Designing a minibinder against a DUF4296 domain-containing protein

The target is a DUF4296 domain-containing protein from unclassified Ignavibacteria.

Target sequence: MIIKHFYSTFKLIFLVFTLYFSFGCNQNKIIEEEKFVKIYTDIIIAKETISGITLSSDTVLQRVLVKHNVSIEDYKATIQYYNQDSERWEKFFAKAIANLEKKRKKSAK

Starting binder: QSEKALDKAIKAMEKPKKIFSSIGGGGNTLQKAIKIAEKELENGEEDEEEVEEYLESFYILQQFNN

Every structure and every effect on binding described here comes from computation, not from experiment.

Q: What do E14R, P16I, G26E and S57Y do to the starting binder?

A: The mutant ranks far higher and becomes the best design so far. In the binder's first helix, R14 turns repulsion from target E101 into a salt bridge. In its third, Y57 reaches target I44 and hydrogen-bonds to target E48, beyond serine's range. Both plausibly help, though neither is tested alone. The other substitutions leave their contacts unchanged.

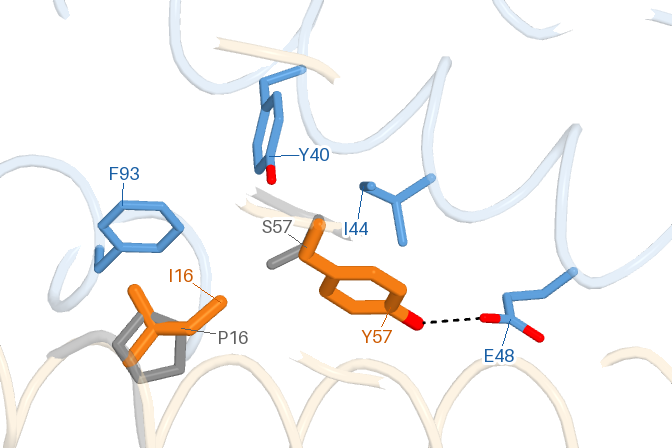
S57Y and P16I with target Y40, I44, E48 and F93, showing old side chains in gray, new ones in orange and target residues in blue. In every panel, a dashed line is a polar contact in that particular model; the text goes by what most predictions agree on, which may be fewer bonds.

Q: How does this design respond to F20N, T29S and Y57W?

A: Predicted affinity is lower, so they are dropped. F20 lay against target W89, E90 and F93, a largely aromatic patch that the small, polar asparagine leaves. S29 loses threonine's hold on target N83 and W89, and W57 loses the hydrogen bond to target E48.

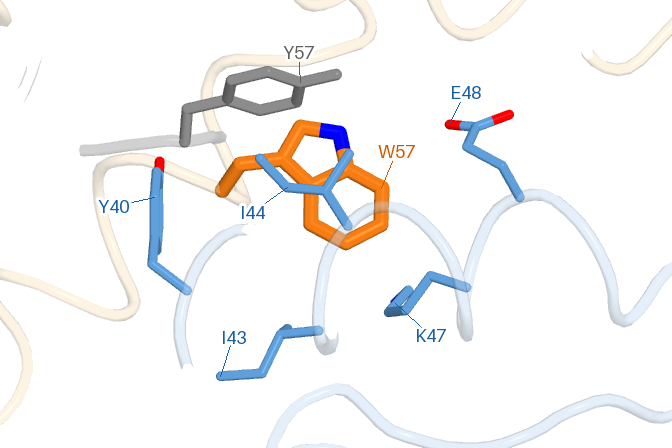
Y57W with target Y40, I43, I44, K47 and E48.

Q: What about M13N, I16M, E56V and L61A?

A: The mutant ranks below the best design so far. N13 hydrogen-bonds to target Y40 but gives up methionine's contacts with target I44, F93 and L100. A61 is too short to reach target Y40, W89 and F93. Lost hydrophobic packing is the likely cost.

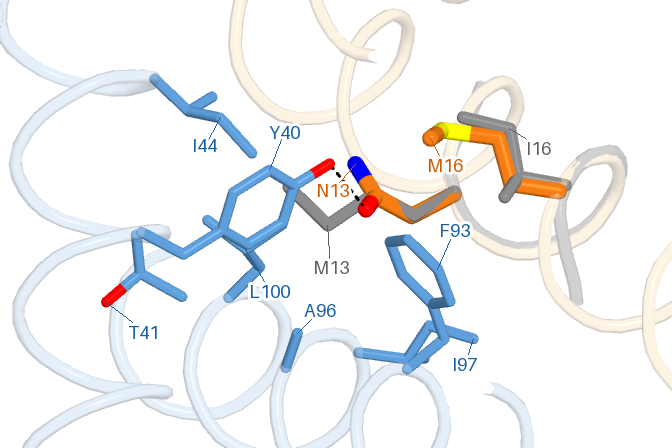
M13N and I16M with target Y40, I44, F93, I97 and L100.

Q: What happens with D7K, R14K, Q62E and F64I?

A: Predicted affinity is about the same, and none is kept. K14 preserves the salt bridge to target E101. K7 trades a bridge with target R104 for repulsion, but binder E3 forms one instead, perhaps compensating. I64 still touches target L61 and K76.

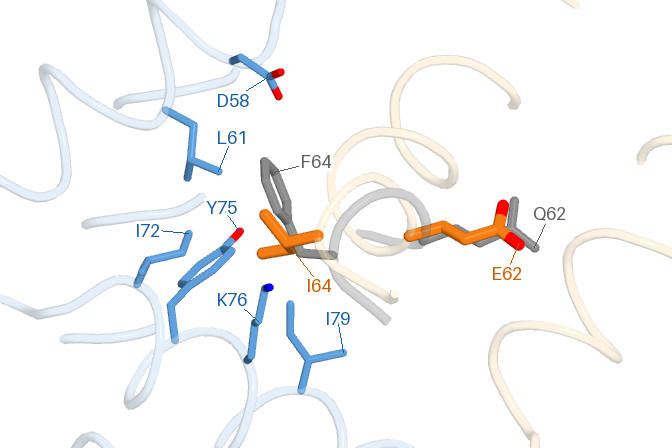
F64I and Q62E with target L61, Y75, K76 and I79.

Q: How do A9T, T29E, Y57W and F64L fare?

A: They are predicted to impair binding severely and are discarded. E29, in the second helix, loses contact with target W89. W57 again lacks the hydrogen bond to target E48, and L64 lets go of target I72 and K76. The damage may be cumulative.

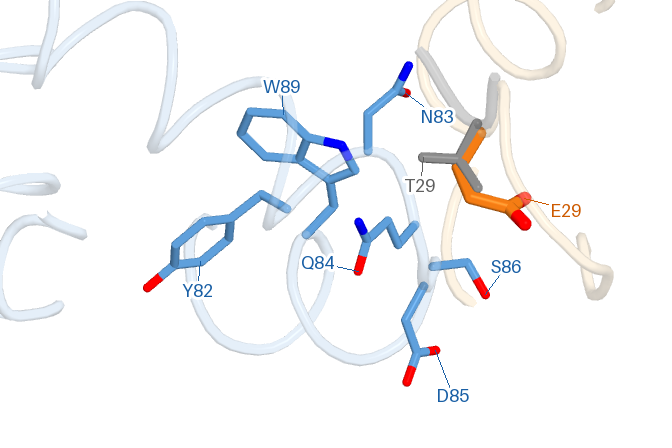
T29E with target N83, D85, S86 and W89.

Q: What follows from L30I, Y57R and Q63H?

A: The mutant ranks far lower and is set aside. The binder shifts position, and although I30 reaches target W89 and F93, R57 makes no lasting contact. A flexible, charged chain seems a poor replacement for a ring resting on target I44.

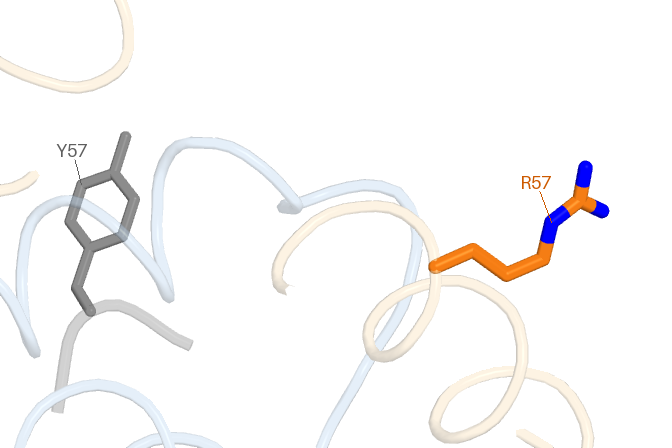
Y57R, with the old binder laid onto the new pose and no target residue near enough to draw.

Q: What is the effect of K8M, G24L, Y57K and F58R?

A: Predicted affinity is far lower, so these are dropped too. The binder again shifts, and K57 finds no stable partner despite the acidic target E48 that tyrosine reached. Neutral M8 also forfeits lysine's salt bridge to that glutamate.

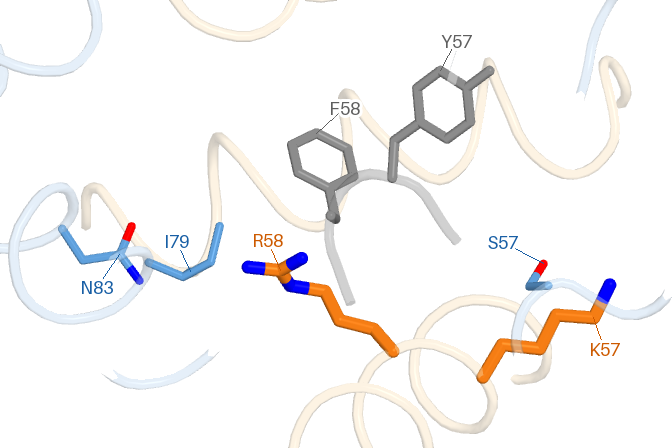
Y57K and F58R, with the old binder laid onto the new pose, beside target S57, I79 and N83.

Q: What do A5L, I23L, F64Y and N65A bring?

A: They are expected to enhance affinity, and all carry forward in the new best design so far. Y64 keeps its ring against target L61, I72 and K76, adds target Y75, and hydrogen-bonds to target D58. That is the likeliest gain, since the other substitutions add no new partners.

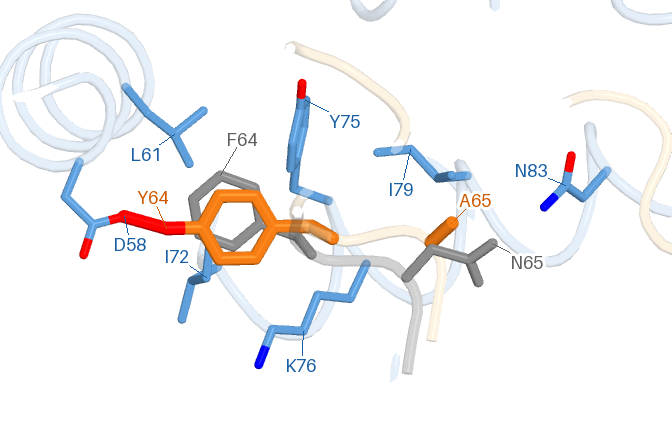
F64Y and N65A with target D58, L61, I72, Y75, K76 and N83.

Q: How does this design take R14K, I16L, E53N and N66P?

A: The ranking is essentially unchanged, and the best design so far stays. K14 and L16 keep their predecessors' contacts with target E101 and F93, respectively. N53 removes a repulsion from target E48 and P66 meets target Q80, with no evident net benefit.

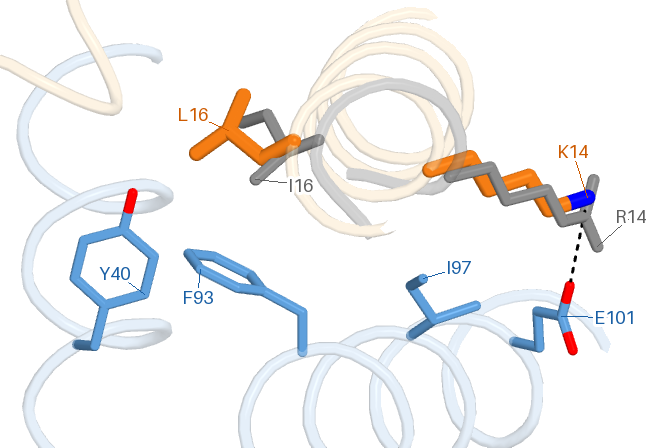
R14K and I16L with target F93, I97 and E101.

Q: What comes of L6T, I10L, N28F and L30M?

A: They are expected to reduce affinity and are not kept. The shorter, more polar T6 touches target L100 but loses leucine's reach to target I45 and K103. L10 and M30 gain hydrophobic contacts, so the explanation is incomplete.

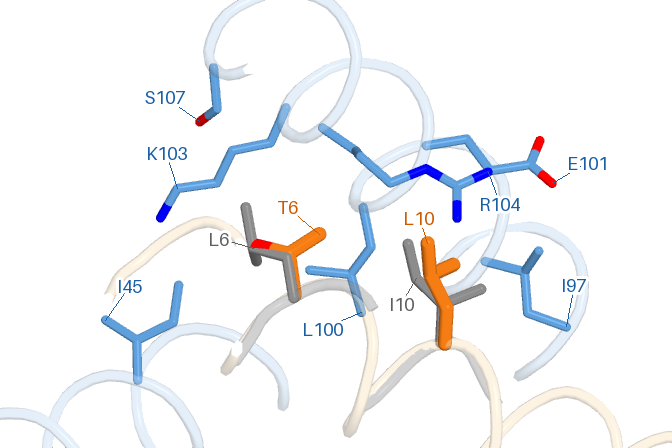
I10L and L6T with target I45, I97, L100, K103 and R104.

Q: What about L6M, E26K, L30V and Y64K?

A: The mutant ranks lower and is dropped. M6 keeps leucine's contacts, and K26, in a loop, gains a salt bridge to target D85. K64, however, loses all of tyrosine's contacts, including the hydrogen bond to target D58, which probably outweighs that gain.

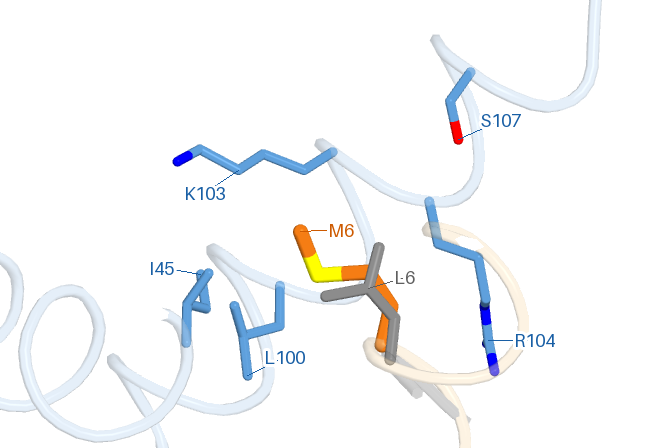
L6M with target I45, K103 and R104.

Q: How do M13E, F20Y, T29F and A65Y change things?

A: Predicted affinity is much lower, and they are discarded. E13 puts a charge into a hydrophobic site and loses target I44, F93 and L100. Y20 loses target S86 and E90, and F29 loses target W89. New contacts from Y65 to target Q80 and N83 apparently cannot compensate.

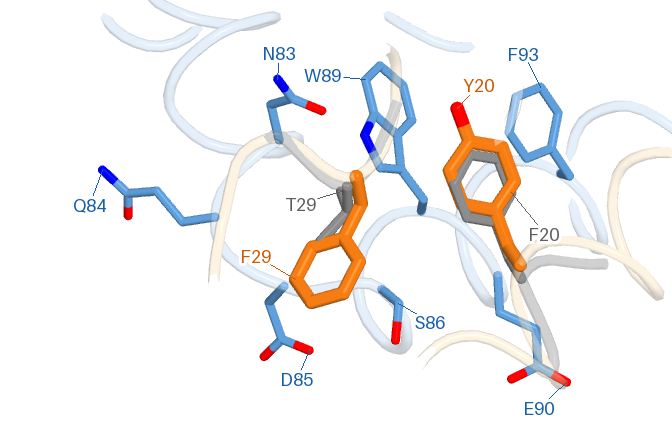
T29F and F20Y with target N83, S86, W89, E90 and F93.

Q: What happens with I10V, K17I, G25R and L30E?

A: The mutant ranks far lower, so none is kept. I17 cannot form lysine's salt bridge with target E90, and the smaller V10 loses target E101 and R104. R25 pairs with target D85 but loses glycine's backbone hydrogen bond to target S86. Any of these may contribute.

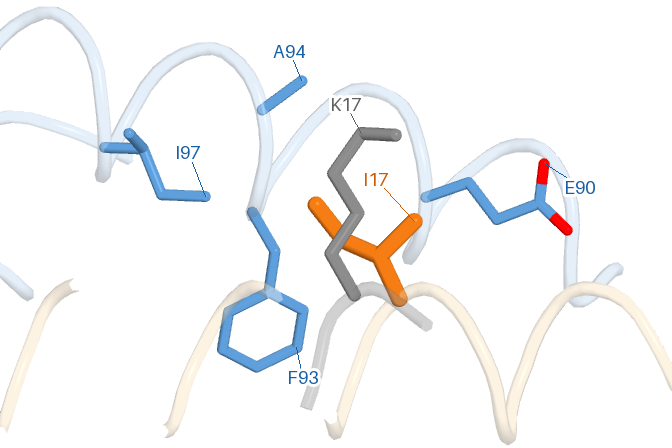
K17I with target E90, F93, A94 and I97.

Q: What is the result of L5A, M13Q, Q63E and Y64F?

A: They are predicted to impair binding and are dropped. Q13, like the earlier polar replacements, hydrogen-bonds to target Y40 but loses target F93 and L100. F64 lacks the hydroxyl that bonded to target D58, while E63 brings a like charge near that aspartate.

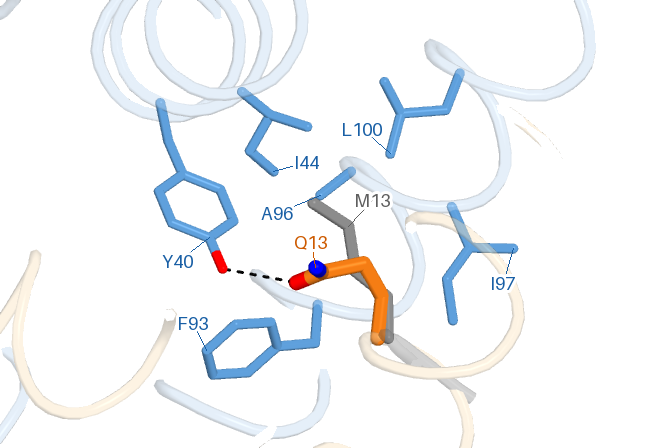
M13Q with target Y40, I44, F93, I97 and L100.

Q: How do S2N, D7E, K17L and Y57F fare?

A: Predicted affinity is lower, and the best design so far stands. E7 and L17 still touch the target but lose salt bridges to its R104 and E90, respectively. F57 stays on target I44 without hydrogen-bonding to target E48. Packing alone seems not to replace these polar links.

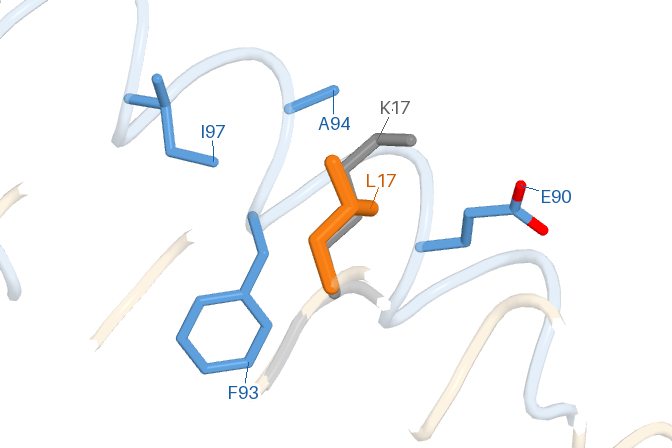
K17L with target E90, F93, A94 and I97.

Q: What do A9I, T29P and A65S do?

A: The mutant ranks higher and becomes the best design so far. I9 extends to target I44, I45 and E48, where alanine made little contact. P29 gives up threonine's hydrogen bonds yet, unlike the other replacements there, stays against target W89. S65 makes a backbone hydrogen bond to target Q80. Closer nonpolar packing may explain the gain.

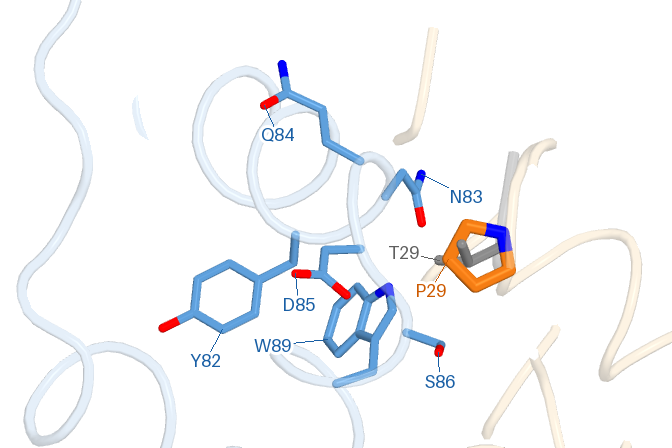
T29P with target N83, S86 and W89.

Q: What follows from I9M, M13A, L30V and N66D?

A: They are expected to reduce affinity and are not kept. A13 retains only target I97 from methionine's broad footprint. M9 spreads to target T41 and L100, but apparently cannot make up for the vacated site.

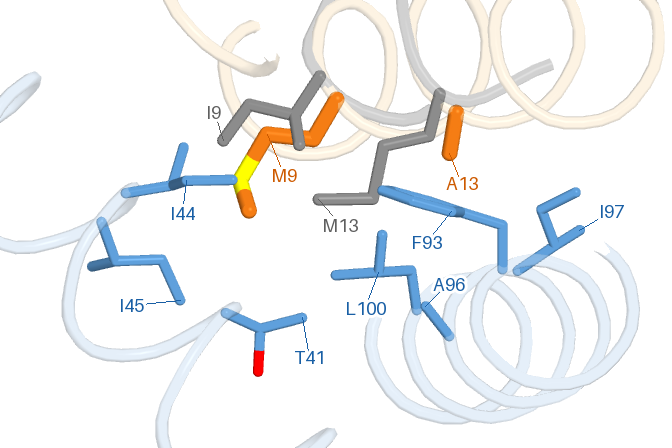
I9M and M13A with target T41, I44, I45, F93, I97 and L100.

The best design overall ranks far above the start and has a confidently predicted interface. It carries A5L, A9I, E14R, P16I, I23L, G26E, T29P, S57Y, F64Y and N65S.

Final binder: QSEKLLDKIIKAMRKIKKIFSSLGGEGNPLQKAIKIAEKELENGEEDEEEVEEYLEYFYILQQYSN

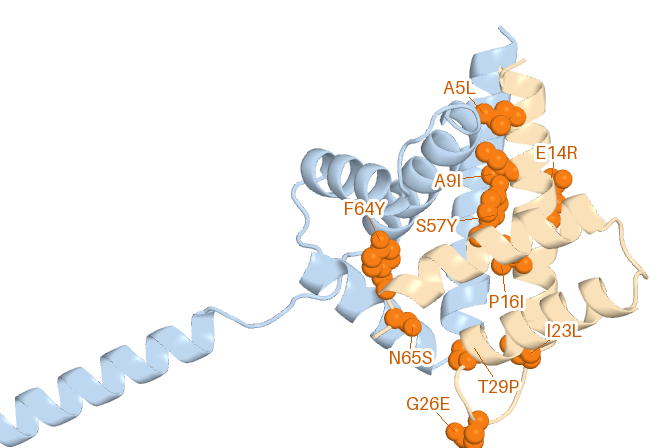
The final complex, with the target pale blue, the binder pale orange and side chains that differ from the start as orange spheres.

Because substitutions came in groups, single-position preferences remain inferences. The predictions favor a hydrophobic core against target Y40, I44, W89, F93, I97 and L100, supplied by binder M13, F20 and L61 and flanked by I9 and I10. At binder position 29, they favor a compact side chain that stays against target W89, such as proline or threonine.

Around that core, they favor binder tyrosines at 57 and 64, combining ring packing with hydrogen bonds to target E48 and D58. They also favor arginine or lysine at binder position 14 and lysine at 17, facing target E101 and E90. They disfavor small or polar replacements for binder M13, F20 and L61, and positive charges in place of either tyrosine. New salt bridges from the binder's loop to target D85 do not offset the accompanying losses.